Editing a minibinder against a bacterial four-helix bundle

A tryptophan stood out on the helical face of the target, a bacterial four-helix bundle protein, amid tyrosines, small alanines and polar side chains. The binder was a 70-residue miniprotein.

Target sequence: MAVRKLESLDAWRVAQELAYQAYVLTLEQGLAKHFALIDQVRRASLSVPANIAEGYALGTTLQFLRCLKLALGSTVELKSHLAVLRRLPIRLDSDVNAVITLSDRVARMIIGLIRSLGCRPR

Starting binder: SLFDIFDDGSDEALRLSLRFWRALAEMERRGDGDPDEAMRRYFELLEAGDKEALKRFLREFLARVRRRRQ

This is the structural model for those sequences.
């Protein structure tokens, strides 16, 4: 079975929006001293669209599934870092809850791709 | 959306962007280069909507990554 191109590209596009919003959040002046958290958010957020792009390019369903599982793991990791960030006693102009919601949407899109591809393709 | 610039599935900017994200992942894993700076620049160009500038940036970035691997 061929990889589902339209759905894969849609997931990749939303994953990039998540990475962008997470990156913008790390630029907040209130976070400037929290170097480790900033790095963790940036690393996890970068990994989501990067793993989707890698799996899409590798050309086999098995390799794509492996990359999608890594992308899902990074999405969950990002969400956990955002939850920590949300609890910090700092002033933020950004809407952290909106970024967390976007991470949930990305997770659902990745899970949908995994389920679609997990039906042993030929 | 920032990503309306990729309306055509066969678009060169789309293909270069997919390669860009793969290269960022490798850069991050190796600890070489500055993936945060590259990502910042990528998103700035998407916000600007300047497709030709985005393609120029992506080609130059991918060329630099290729040279480092040699």
């Amino acid at each position: 079975m061929a990889v589902r191109k339209l759905e894969s590209l849609d997931a990749w596009r939303v994953a990039q929006e998540l990475a962008y919003q997470a990156y913008v959040l790390t630029l907040e002046q209130g976070l400037a001293k929290h170097f480790a958290l900033i790095d963790q958010v940036r690393r996890a957020s970068l990994s989501v669209p990067a793993n989707i792009a890698e799996g899409y390019a590798l050309g086999t369903t098995l390799q794509f599934l492996r990359c999608l599982k890594l992308a899902l793991g990074s999405t969950v990791e990002l969400k956990s870092h955002l939850a920590v960030l949300r609890r910090l006693p700092i002033r933020l102009d950004s809407d952290v809850n909106a970024v967390i919601t976007l991470s949930d949407r990305v997770a659902r899109m990745i899970i949908g791709l995994i389920r679609s591809l997990g039906c042993r393709p030929r | 959306s920032l990503f309306d610039i990729f309306d055509d599935g066969s678009d060169e900017a789309l293909r270069l962007s997919l390669r860009f994200w793969r290269a960022l992942a490798e850069m991050e894993r190796r600890g070489d280069g500055d993936p945060d700076e590259a990502m910042r620049r990528y998103f700035e160009l998407l916000e600007a909507g300047d497709k030709e500038a985005l393609k120029r940036f992506l080609r130059e970035f991918l060329a630099r990554v290729r040279r480092r691997r040699q």

The binder met this face with its N-terminal loop and first two helices. Each mutant was made from, and compared with, the best design so far, called the template. All structures and binding changes were computer predictions, not measurements.

Mutant 1. E47G removed a helix 2 glutamate that lay against target Y20 and hydrogen-bonded to it. The result was a far poorer predicted binder. Glycine made no lasting contact, and binder R22 lost target A53. Losing the hold on Y20 probably mattered, though glycine may also have loosened the helix.

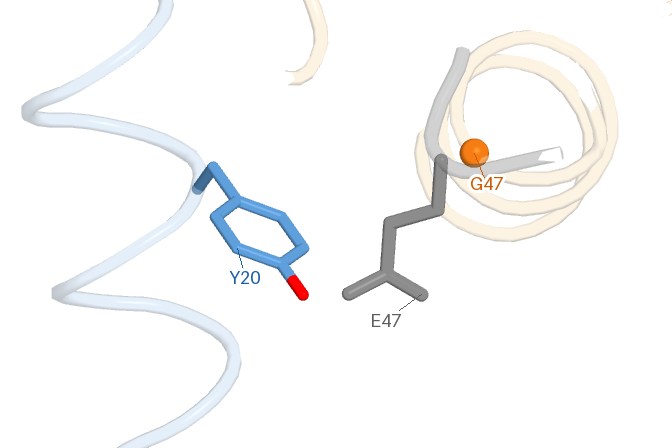
E47G beside target Y20, with the old side chain gray, the new one orange and target residues blue. In every panel, a dashed line is a polar contact in that particular model; a bond that most other predictions lack is treated as absent in the text.

Mutant 2. W21V replaced the helix 1 tryptophan that nestled among target W12, Q16, L46, P49 and A50 and hydrogen-bonded to Q16. This was expected to hurt badly, and the complex could not be modelled reliably. Valine presumably could neither span that surface nor supply the bond.

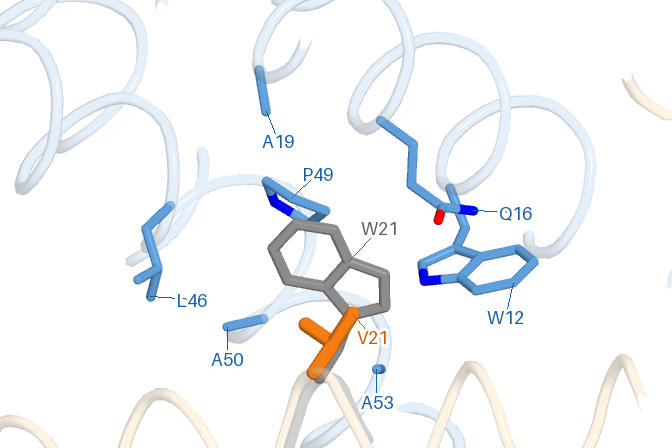
W21V laid onto the template's pose, with target W12, Q16, L46, P49 and A50.

Mutant 3. F43Y added a hydroxyl to the helix 2 ring resting on target A19 and Y20. It gave a much poorer predicted binder with no dependable placement. The spot may have lacked room, or a polar partner, for the hydroxyl.

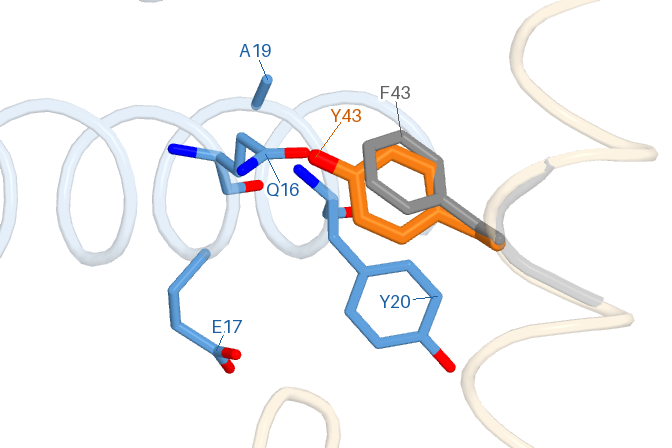
F43Y laid onto the template's pose, near target A19 and Y20.

Mutant 4. E26R reversed the charge of a helix 1 residue that had no stable contact with the target. The mutant was a better predicted binder and became the template. The arginine made no stable contact either, so the contacts left the gain unexplained.

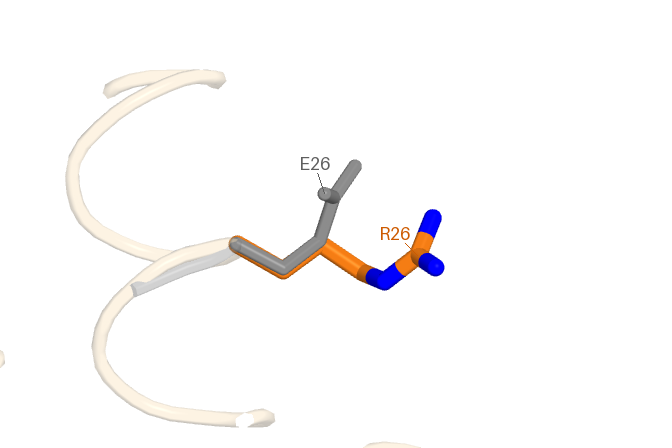
E26R, with no target residue close enough to draw.

Mutant 5. F3Y+L14I+W21S changed the loop phenylalanine on target Q16 and E17, the leucine on target L9 and W12, and the tryptophan at 21. Together they were expected to hurt severely, and the binder's position became uncertain. Given mutant 2, losing the tryptophan might have sufficed, but the edits were not separated.

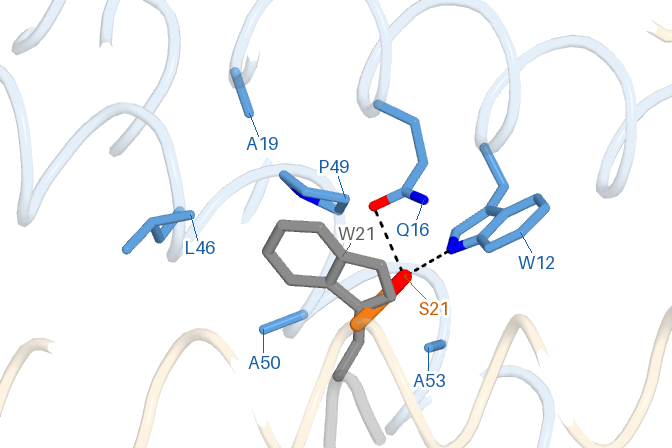
W21S among target W12, Q16, L46, P49 and A50.

Mutant 6. L2F enlarged a loop residue that leaned on target Y20. This made a poorer predicted binder. Phenylalanine still reached Y20, so the contacts offered no clear reason.

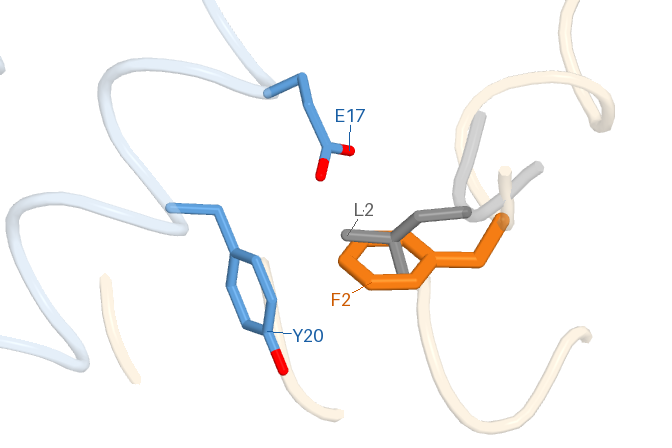
L2F near target E17 and Y20.

Mutant 7. F6M put a flexible chain in place of the loop ring lying on target W12. Predicted binding was essentially unchanged, and the template stayed. Methionine only grazed target W12 and R13, suggesting that close ring packing here was dispensable in this template.

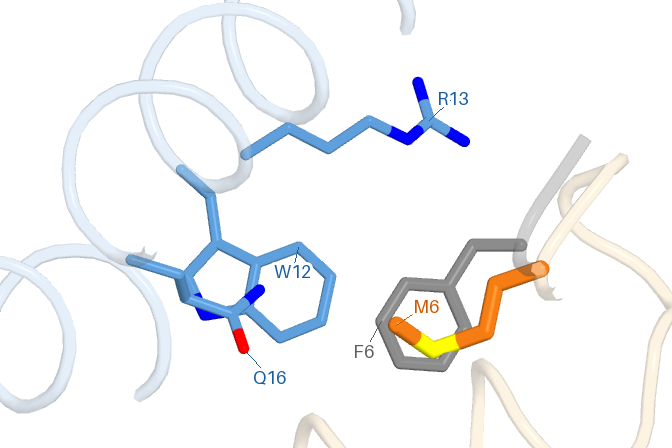
F6M near target W12, R13 and Q16.

Mutant 8. Y42S shortened the helix 2 tyrosine that touched and hydrogen-bonded to target Q16. The mutant was a far poorer predicted binder and could not be placed with confidence. Serine kept a hydroxyl but probably held it too far from Q16, and left a gap where the ring had been.

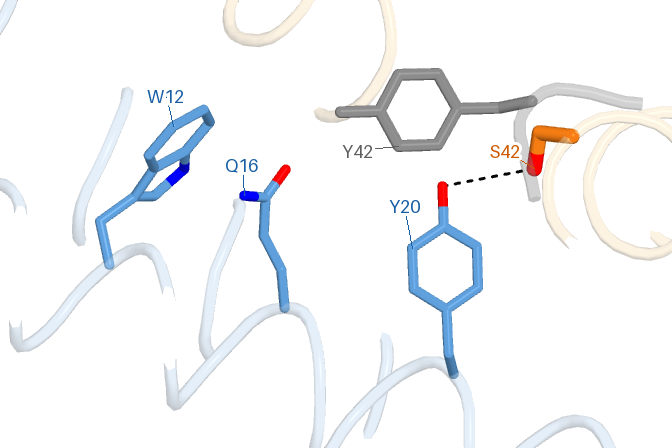
Y42S with target W12, Q16 and Y20.

Mutant 9. L14F put a ring at the helix 1 position touching target L9 and W12. It was expected neither to help nor to hurt, and was not kept. Phenylalanine also reached target Y56, and binder F3 gained target R13, but the extra contact apparently bought nothing.

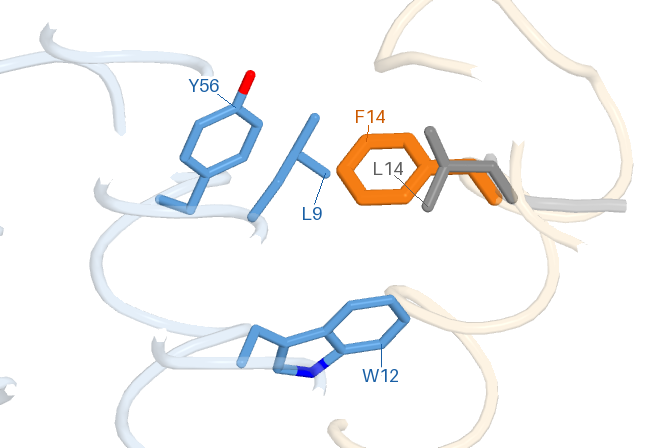
L14F with target L9, W12 and Y56.

Mutant 10. L24Q made a polar residue of the helix 1 leucine that sat against target L46. A much poorer predicted binder resulted. Glutamine merely brushed target A50, while binder R22 lost target A53 and binder D36 its salt bridge to target R43. An amide was probably a poor substitute in a leucine-to-leucine contact.

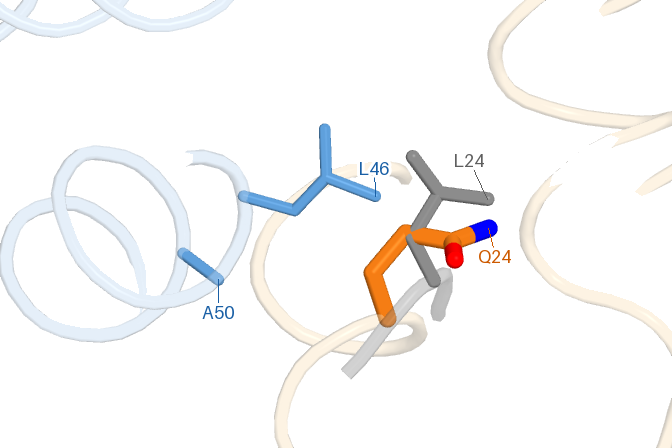
L24Q near target L46 and A50.

Mutant 11. R22G+E28S+L46G removed an arginine lying across target A53, E54 and A57, a glutamate salt-bridged to target R43, and the binder's own L46, which skimmed target Q16. Predicted binding held about level, and the edits were dropped. Serine hydrogen-bonded to R43 and neither glycine made steady contact; binder L2 lost target Y20, and binder M39 lost target L46. The replaced side chains seemed dispensable, although opposing effects could have cancelled.

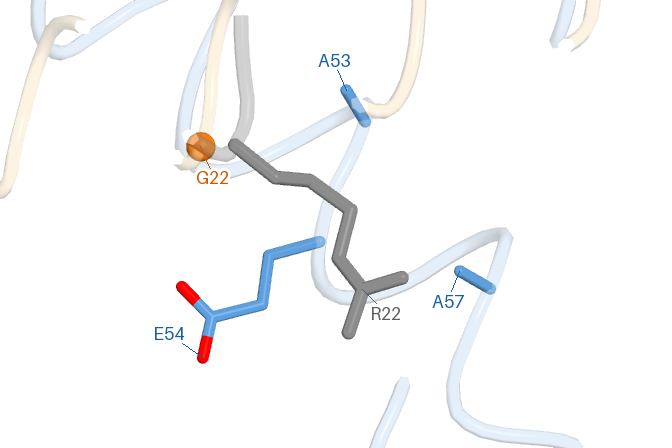
R22G with target A53, E54 and A57.

Mutant 12. F6W enlarged the loop ring on target W12. The edit was expected to hurt. Tryptophan touched both W12 and Q16 of the target, binder R29 gained a salt bridge to target E54, and binder P35 met target L46. These gains did not explain the decline; perhaps the bulk shifted the binder unfavorably.

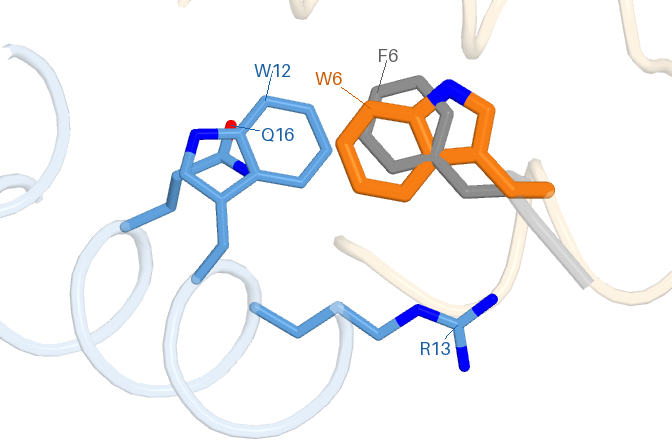
F6W near target W12, R13 and Q16.

Mutant 13. L18I moved the branch point of a helix 1 leucine tucked against target W12, A53 and Y56. It produced a far poorer predicted binder with no trustworthy model of the complex. Branching next to the backbone probably fitted this niche, or the helix, badly.

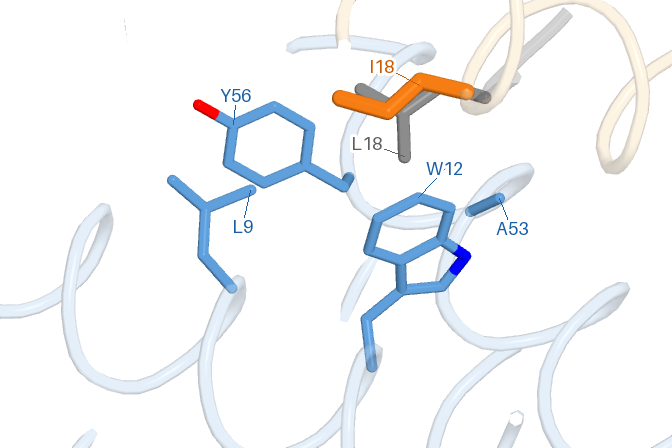
L18I among target L9, W12, A53 and Y56.

Mutant 14. L14T put a smaller, polar residue in place of the leucine on target L9 and W12. This was a far better predicted binder and became the template. Threonine touched only W12, but the binder's loop gained ground: S1 hydrogen-bonded to target E17, F3 reached target Y20, and F6 met target R13. The smaller side chain may have let the loop settle closer.

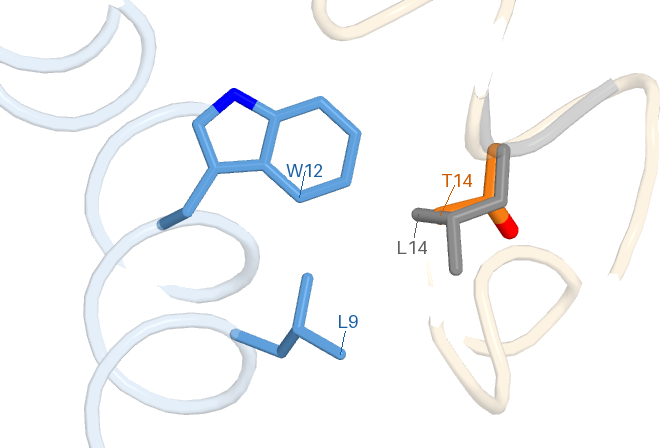
L14T near target L9 and W12.

Mutant 15. G9P+L18M+R68A changed a loop glycine that glanced off target L9 and Y56, the leucine against target W12, A53 and Y56, and a helix 3 arginine with no lasting target contact. The combination was expected to help, and all three edits entered the template. Contacts at these positions stayed the same. Proline may have stiffened the loop, or unbranched methionine fitted where isoleucine had not, but no edit could be credited alone.

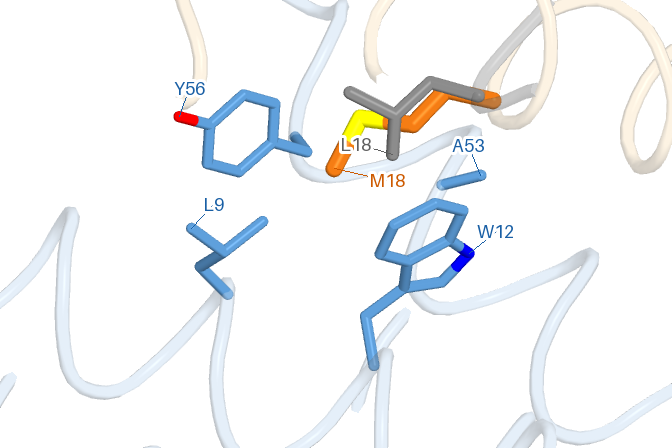
L18M among target L9, W12, A53 and Y56.

Mutant 16. D4N+F6Y+W21Q altered an aspartate grazing target R13, the phenylalanine now on target W12, R13 and Q16, and the tryptophan at 21. The mutant was a poorer predicted binder. Asparagine made no steady contact, and tyrosine kept W12 and R13, including a backbone hydrogen bond to R13. Glutamine preserved the bond to Q16 but otherwise lay only against target P49. Binder Y42 gained packing with Q16, while T14 lost W12. The missing tryptophan surface was a plausible cause, though not an isolated one.

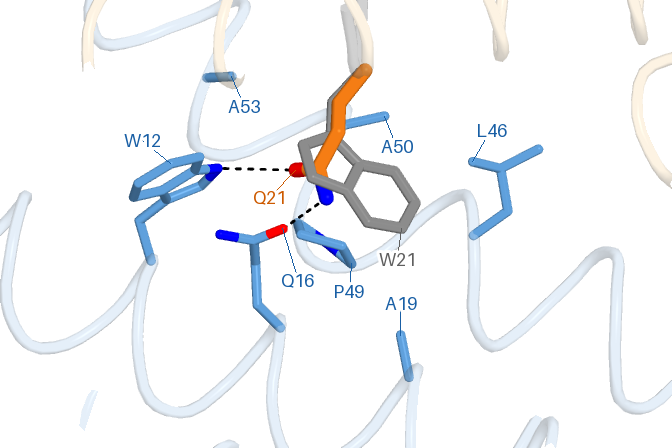
W21Q among target W12, Q16, L46, P49 and A50.

Mutant 17. F3Y, this time alone, added a hydroxyl to the ring on target Q16, E17 and Y20. It was expected to hurt. Tyrosine hydrogen-bonded to target E17 and, through a backbone bond, to R13, but left Y20. Binder S1 lost E17, L2 lost Y20, and F43 lost target Y23. The new polar contacts apparently did not repay those losses.

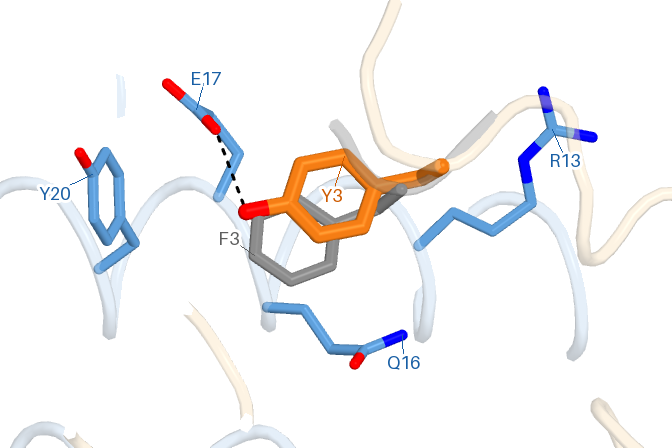
F3Y with target R13, Q16, E17 and Y20.

Mutant 18. F6N put a small amide in place of the ring that touched target W12, R13 and Q16 and shared a backbone hydrogen bond with R13. The outcome was a poorer predicted binder. Asparagine kept W12 and R13 but lost Q16 and the bond. With methionine tolerated earlier and tryptophan not, the position seemed to prefer a medium-sized hydrophobic residue.

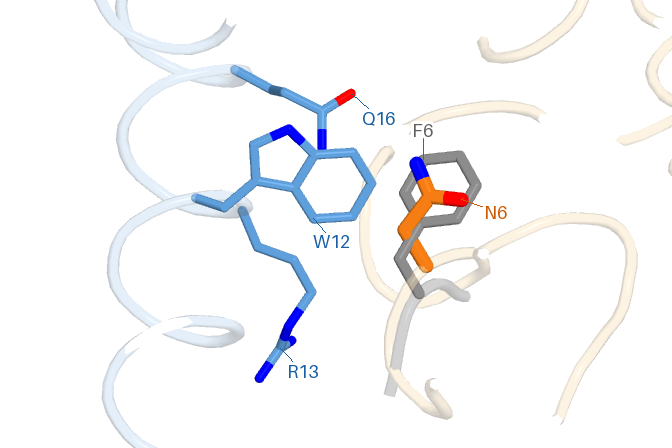
F6N near target W12, R13 and Q16.

The best design was mutant 15, carrying G9P+L14T+L18M+E26R+R68A. It was a far better predicted binder than the start, with a confidently modelled interface.

Final binder: SLFDIFDDPSDEATRLSMRFWRALARMERRGDGDPDEAMRRYFELLEAGDKEALKRFLREFLARVRRARQ

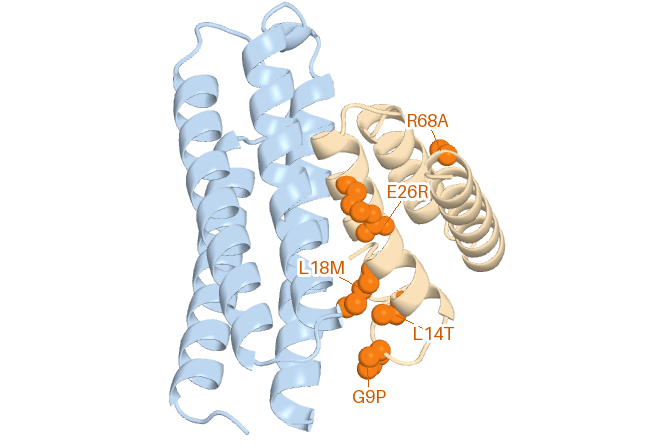
The final complex, target pale blue and binder pale orange, with side chains that differ from the start as orange spheres.

The predictions favored a binder that covered target W12, Q16 and Y20 and the patch around target L46. On helix 1, that meant tryptophan at 21 for broad packing and a hydrogen bond to Q16, leucine at 24 against L46, and methionine or leucine at 18. Small threonine did best at 14. On helix 2, they favored tyrosine at 42 to reach Q16, phenylalanine at 43 over target A19 and Y20, and glutamate at 47 bonded to Y20. In the loop, they preferred leucine at 2, phenylalanine at 3 and a medium-sized hydrophobic residue at 6.

The predictions argued against shrinking binder positions 21, 42 or 47, adding a hydroxyl to the rings at 3 or 43, and placing isoleucine at 18, glutamine at 24 or larger residues at 2 and 6. The charged side chains at 22 and 28 looked less important, and extra contacts alone did not reliably make a better predicted binder.